# Reshaping a minibinder against tetratricopeptide repeat protein 32

The target was tetratricopeptide repeat protein 32 from Gastropoda: MEDQNEKTFYEAEYLESHGQEKEAFDKYSDFIEQMLSVVKQDDENVNLKIRSKLALAYNNRGYLRYLKVDFDEAIVDYTAGLKFDPKMHFSYYNRGLIHYRLGRFEEAIQDMKKCVKLKPDFEPAQQCLKQSIIDNYNKQHKES

The starting design was a 64-residue minibinder: MSGLTGEQIHALIMEAVAKLQKSKSKKERAELRKLIRELWAARAELLRRDPGDKFDLRPVRRPQ

This is the structural model for those sequences.
Amino acid sequence: MEDQNEKTFYEAEYLESHGQEKEAFDKYSDFIEQMLSVVKQDDENVNLKIRSKLALAYNNRGYLRYLKVDFDEAIVDYTAGLKFDPKMHFSYYNRGLIHYRLGRFEEAIQDMKKCVKLKPDFEPAQQCLKQSIIDNYNKQHKES
Amino acid sequence: MSGLTGEQIHALIMEAVAKLQKSKSKKERAELRKLIRELWAARAELLRRDPGDKFDLRPVRRPQ
């Protein structure tokens, strides 16, 4: 069961890296569904590797949803992944970027600050944080 | 997209996203998504020609 599920995850990554976005999306979705049925109890010893892979699968599916401009759905995926691994700095960055594009600058600031705290040398988050603060100020102080 | 600055492309992306959020038309939403992807591609092309442009708002994959 676990060995077959690991193969599903790596197959999804392979498909994604070779431009097969629809197939990769379906494989990540299958993996997520299967692994959610396995993660039934708060048993850290049994579920640690499963939770790590599940978090990555959510992040990767969220990335594919972003590329399709499915922003609300991508936020759901990134949020779910962060519940399983709250230290994935790239998922905070990706979710914050979506908030920024949606004009949700306060939410973007929160996510970018989290990313910067987790990985201070991650320049894309620092740049987006700076811009989110500027745009938040401008939104609240409309120029007309 | 030819002749647009990176700042102009950024503004067009923000405008297109705002319209997408308000649209309920399946056809209009598909057209807006296509436009957003085209603007992202145009922005990416400008960054390849001038990699010193630091305002690159793209998602990242998991680091290796």

The site lay mostly on the target's helices, and the binder covered it with two helices and a long C-terminal loop. Binder helix 1 rested against target F71, Y100, R101, L102 and F105. Helix 2 met target Y66, L67 and the loop carrying V69 and D70. The binder's own loop ran from target Q131 and C128 across a surface rich in aromatics, including Y63, F90 and Y93, to the acidic E13 and E16.

All structures and binding outcomes described here were computed, not measured in a laboratory. Each trial made one or more replacements in the parent, meaning the best design up to that point.

## The loop and helix 2

Trial 1 made R61F in the binder's loop, and the variant was predicted to bind more weakly than the starting design. The arginine had lain against target Y63 and formed a salt bridge with target E16. With phenylalanine, the binder could not be placed reliably, so there were no new contacts to inspect. A rigid, bulky ring may have fitted poorly where a flexible side chain had been, and the lost charge need not have been the cause.

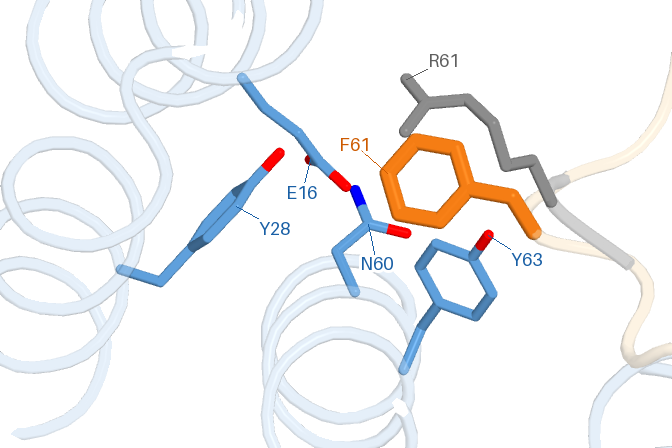
R61F beside target E16, Y28, N60 and Y63, with the old side chain in gray, the new one in orange and target residues in blue. Dashes in these pictures mark polar contacts in a single prediction; the discussion ignores those that don't recur across predictions.

In trial 2, I36Q in helix 2 gave a design predicted to bind far more weakly. The isoleucine had made a hydrophobic contact with target V69, and the variant had no dependable binding mode. Putting an amide against a valine probably cost hydration without offering a hydrogen bond in return.

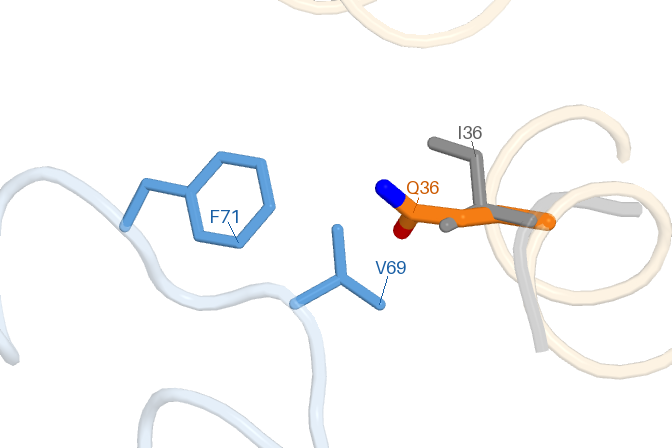
I36Q, with the variant laid onto the parent's pose, near target V69 and F71.

Trial 3 introduced R33K, also in helix 2, and this design was predicted to bind more tightly. Lysine kept the arginine's contact with target V69 and its salt bridge to target D70, but gave up the hydrogen bond to the V69 backbone. On helix 1, binder Q21 gained a hydrogen bond to the backbone of target L102. The smaller cation may have let the helices settle better while preserving the charge pair. This variant became the parent.

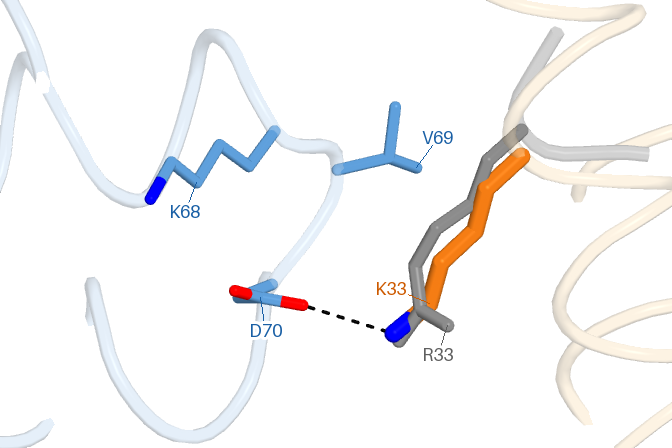
R33K next to target K68, V69 and D70.

Trial 4 combined R37F in helix 2 with P59V and R61L in the loop, and the result was predicted to bind much more weakly. In the parent, binder R37 had leaned on target V69, P59 on target Y63, Y66 and L97, and R61 on target Y63. No trustworthy arrangement emerged for the variant. Losing the proline could have loosened the loop where it crossed the tyrosines, but the effects of the three replacements could not be separated.

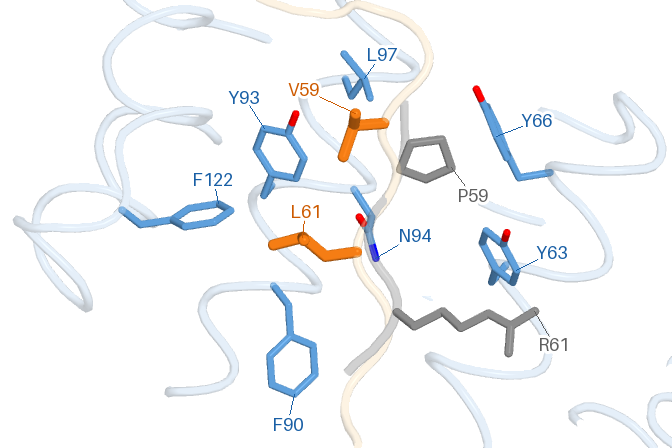
R61L and P59V among target residues including Y63, Y66, Y93 and L97.

With W40Y in helix 2 and L57F and R61K in the loop, the design in trial 5 was predicted to bind more tightly. Binder W40 had spread over target Y66, L67, V69, F71 and R101, whereas the tyrosine concentrated on Y66 and hydrogen-bonded to it. Binder F57 retained the leucine's contacts with target L97, Y100 and C128 and its backbone hydrogen bond to R101, and also reached target Q127 and Q131. Binder K61 stayed on target Y63 and paired with E16, a salt bridge that R61 no longer made in this parent.

Elsewhere, binder I13 came against target R101, and binder R37 left target V69. Fuller occupation of the pocket around position 57 was a plausible source of the gain, although no replacement was isolated. All three were carried forward.

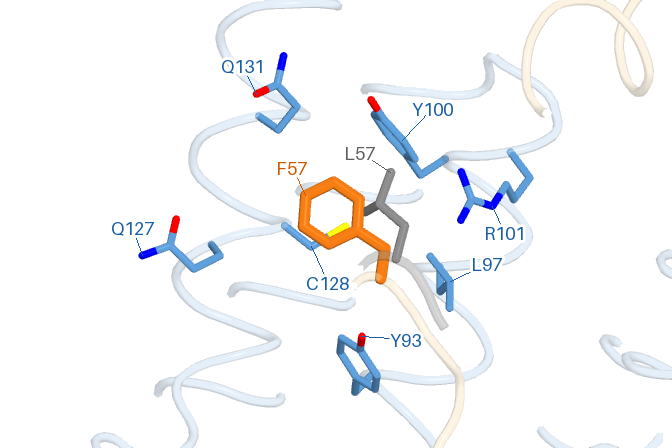
L57F surrounded by target L97, Y100, R101, Q127, C128 and Q131.

## The loop's contacts and helix 1

Trial 6 brought together Q21F in helix 1 and F57V and P59L in the loop, a combination predicted to bind far more weakly. Binder Q21 had hydrogen-bonded to the target L102 backbone, F57 had sat between target Y100 and C128, and P59 had rested on target Y63, Y66 and L97. The variant's position was too uncertain to read. Phenylalanine lacks the glutamine's hydrogen-bonding group, valine fills less space than a ring, and leucine does not restrain the backbone as proline does, so any of them could have contributed.

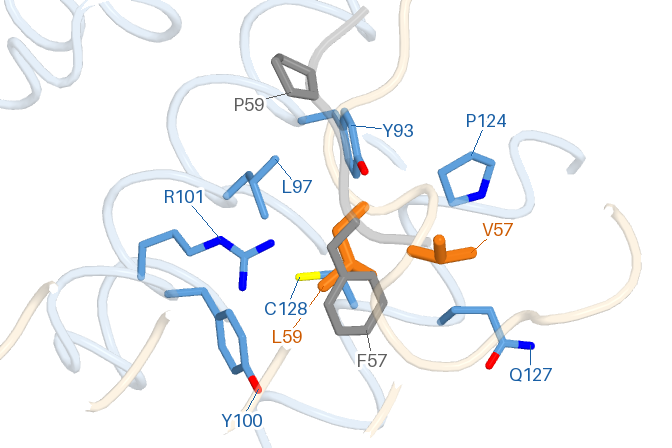
F57V and P59L, with the variant laid onto the parent's pose, near target Y93, L97, Y100, R101 and C128.

Trial 7 tested F57E alone, and the binder was predicted to bind more weakly. The glutamate formed a salt bridge with target R101, and its backbone hydrogen-bonded to target Y66 instead of R101. Binder Y40 also gained contact with target R101, and the backbone of binder D56 bonded to target Y93. However, the ring's packing against target L97, Y100, Q127, C128 and Q131 was gone, and the new interactions apparently could not make up for it.

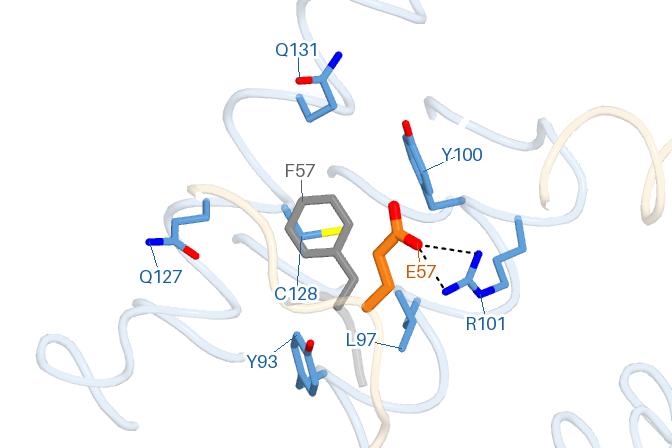
F57E with target Y93, L97, Y100, R101 and C128.

The loop replacement K61G in trial 8 was predicted to bind about as tightly as the parent. Glycine lost the lysine's salt bridge to target E16 and only grazed target N59 and Y63. The neighbouring binder R62 took over the pairing with E16 and touched target S17, while binder P63 reached target L56. That compensation may explain why the side chain was dispensable. The parent kept K61.

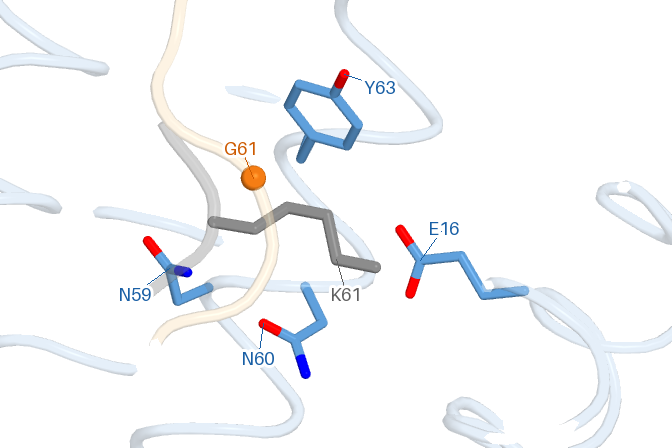
K61G near target E16, N59, N60 and Y63.

Trial 9 made H10N in helix 1, giving a design predicted to bind more tightly. The histidine had both packed against and hydrogen-bonded to target Y100. Asparagine gave up the packing but hydrogen-bonded to target R101 as well as Y100, while binder Y40 lost its hydrogen bond to target Y66. A compact amide seemed well suited to bridging these adjacent target residues, and N10 was carried forward.

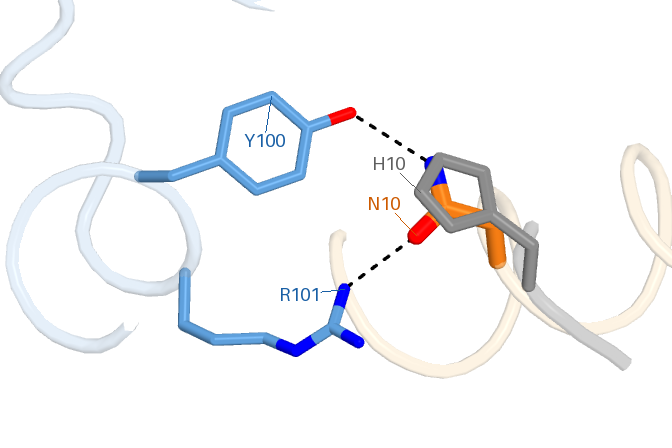
H10N facing target Y100 and R101.

## The flanks of the loop

In trial 10, R62E near the binder's C terminus left predicted binding essentially unchanged. The arginine had paired with target E13 and lain against target F90. Glutamate lost the salt bridge but packed against target L56 and F90, and binder K61 gained a contact with target N60. Tolerance of a charge reversal suggested that this peripheral ion pair contributed little, or that the added packing offset its loss. R62 stayed in the parent.

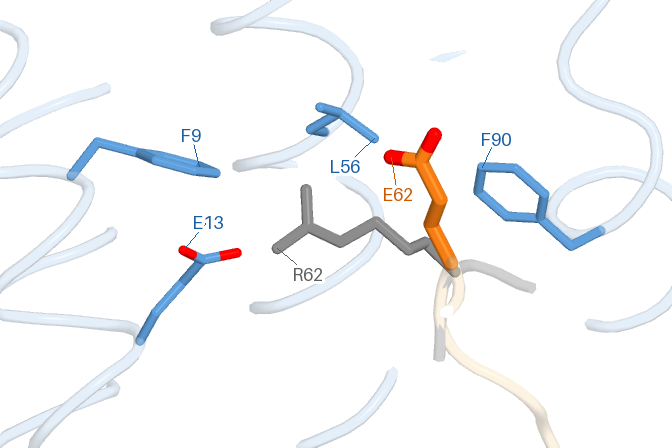
R62E alongside target F9, E13, L56 and F90.

Trial 11 placed F55H earlier in the loop, and the variant was predicted to bind more weakly. The phenylalanine had rested on target Q131, which the histidine scarcely reached. A hydrogen bond present in the parent between binder R37 and the target L67 backbone also disappeared. The smaller, more polar ring probably covered this edge of the site less well.

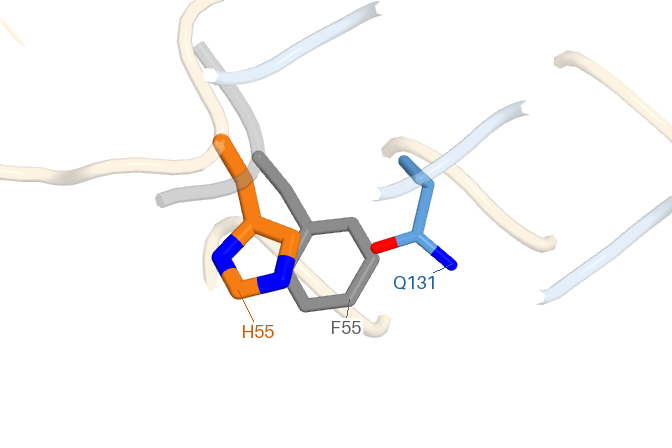
F55H beside target Q131.

Next door, D56N in trial 12 was predicted to bind more tightly. The aspartate had only brushed target Y93, and the asparagine made no persistent contact with the target, so the contacts did not explain the gain. Removing the charge might have altered the loop's preferred shape, but that was conjecture. This design became the parent.

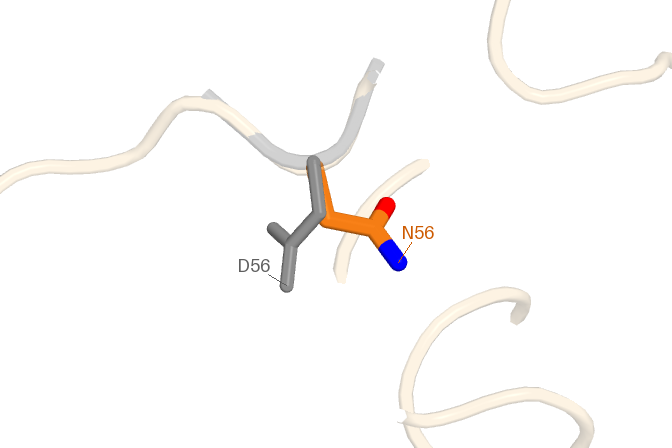
D56N, with no target residue close enough to be drawn.

## The helix faces and the surface around target Y100

Trial 13 made I36F in helix 2, and the design was predicted to bind more weakly. Where isoleucine had touched only target V69, the ring reached Y66 and F71 too, and binder V17 gained contact with target R101. The broader contact did not account for the loss. Taken with I36Q, it suggested a position that suited a modest aliphatic side chain, with a ring perhaps straining the fit.

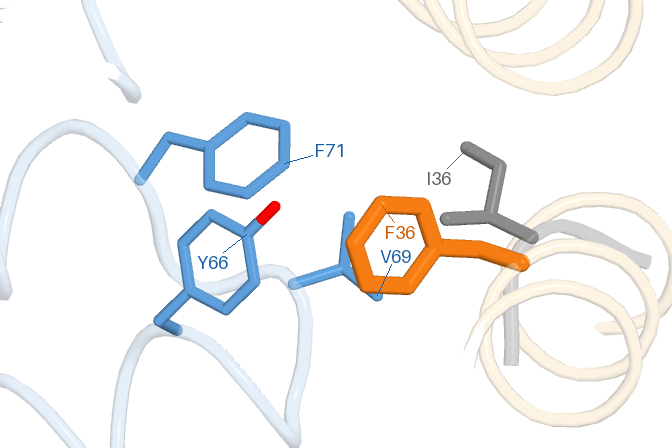
I36F against target Y66, V69 and F71.

With F57W in the loop, the variant in trial 14 was predicted to bind more weakly. Tryptophan preserved the phenylalanine's contacts with target Y100, Q127, C128 and Q131 and the backbone hydrogen bond to R101. It added target L97 and P124, and binder P59 picked up target N94. No lost contact explained the result, though the indole may have been too large to sit comfortably in the pocket.

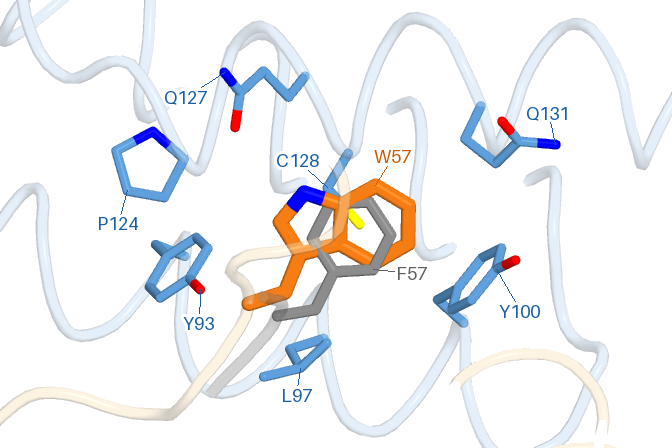
F57W among target L97, Y100, P124, Q127, C128 and Q131.

Trial 15 put N10W into helix 1, and this binder was predicted to bind far more weakly. The asparagine had hydrogen-bonded to target Y100 and R101, and no reliable complex was obtained with tryptophan. Since asparagine had also outperformed histidine, the likeliest reading was that this spot favored a small polar group and had little room for an indole.

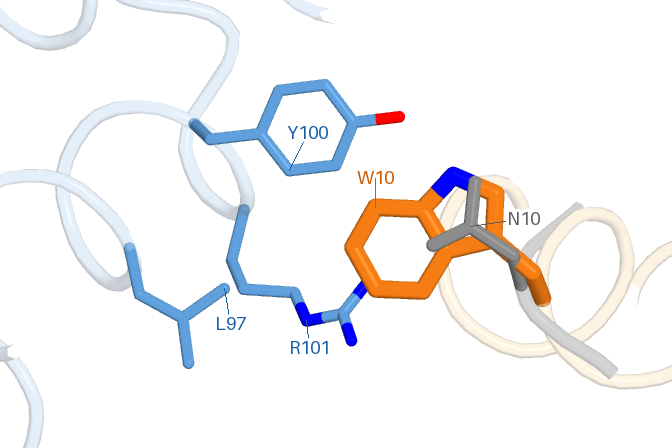
N10W, with the variant laid onto the parent's pose, near target L97, Y100 and R101.

In trial 16, Q21N further along helix 1 was predicted to bind more weakly. The glutamine had lain against target L102 and hydrogen-bonded to its backbone, whereas asparagine made only glancing contact. The same amide on a side chain one methylene shorter apparently fell short of its partner. Binder V17 gained contact with target R101, but the parent was retained.

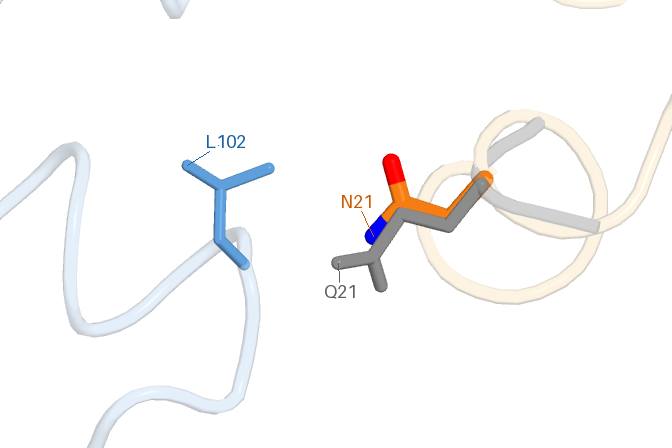
Q21N next to target L102.

## The whole interface

The best design was the one from trial 12, carrying H10N, R33K, W40Y, D56N, L57F and R61K. It was predicted to bind far more tightly than the starting design, and its interface was modelled with confidence.

Its sequence was: MSGLTGEQINALIMEAVAKLQKSKSKKERAELKKLIRELYAARAELLRRDPGDKFNFRPVKRPQ

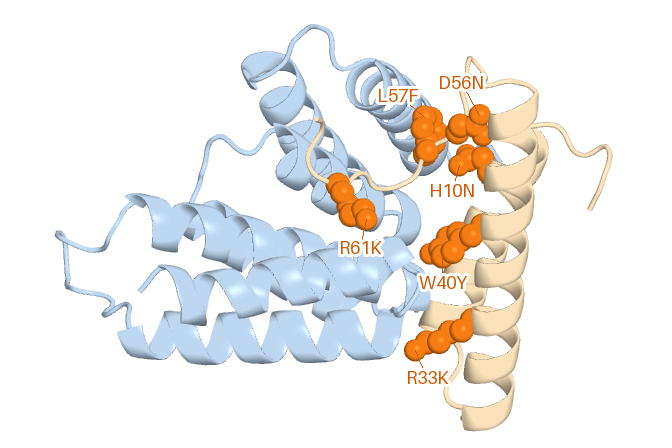
The whole final complex, with the target in pale blue, the binder in pale orange and the side chains that differ from the start as orange spheres.

On the binder's helices, the predictions favored side chains of closely matched size. Helix 1 did best with a short amide at position 10 for target Y100 and R101, and a longer one at 21 for the target L102 backbone. Between them, binder I13, M14 and V17 supplied hydrophobic packing, though they were never varied. Helix 2 did best with lysine at 33 opposite target D70 and isoleucine at 36 against target V69. Tyrosine at 40 lay on target Y66, but was favored only as part of a combination.

In the binder's loop, the predictions favored phenylalanine at 57 between target Y100 and C128, phenylalanine at 55 on target Q131, and asparagine over aspartate at 56. Binder R58 and V60 held the loop through backbone hydrogen bonds to target Y93 and N94. Keeping P59 between them looked prudent, although it was replaced only alongside other residues. The positive charges at binder 61 and 62 could each be removed with little predicted effect.

The predictions disfavored tryptophan at binder positions 10 and 57, phenylalanine at 36 and 61, a shortened side chain at 21, and polar replacements at 36, 55 and 57. Touching more of the target was not in itself enough to improve predicted binding.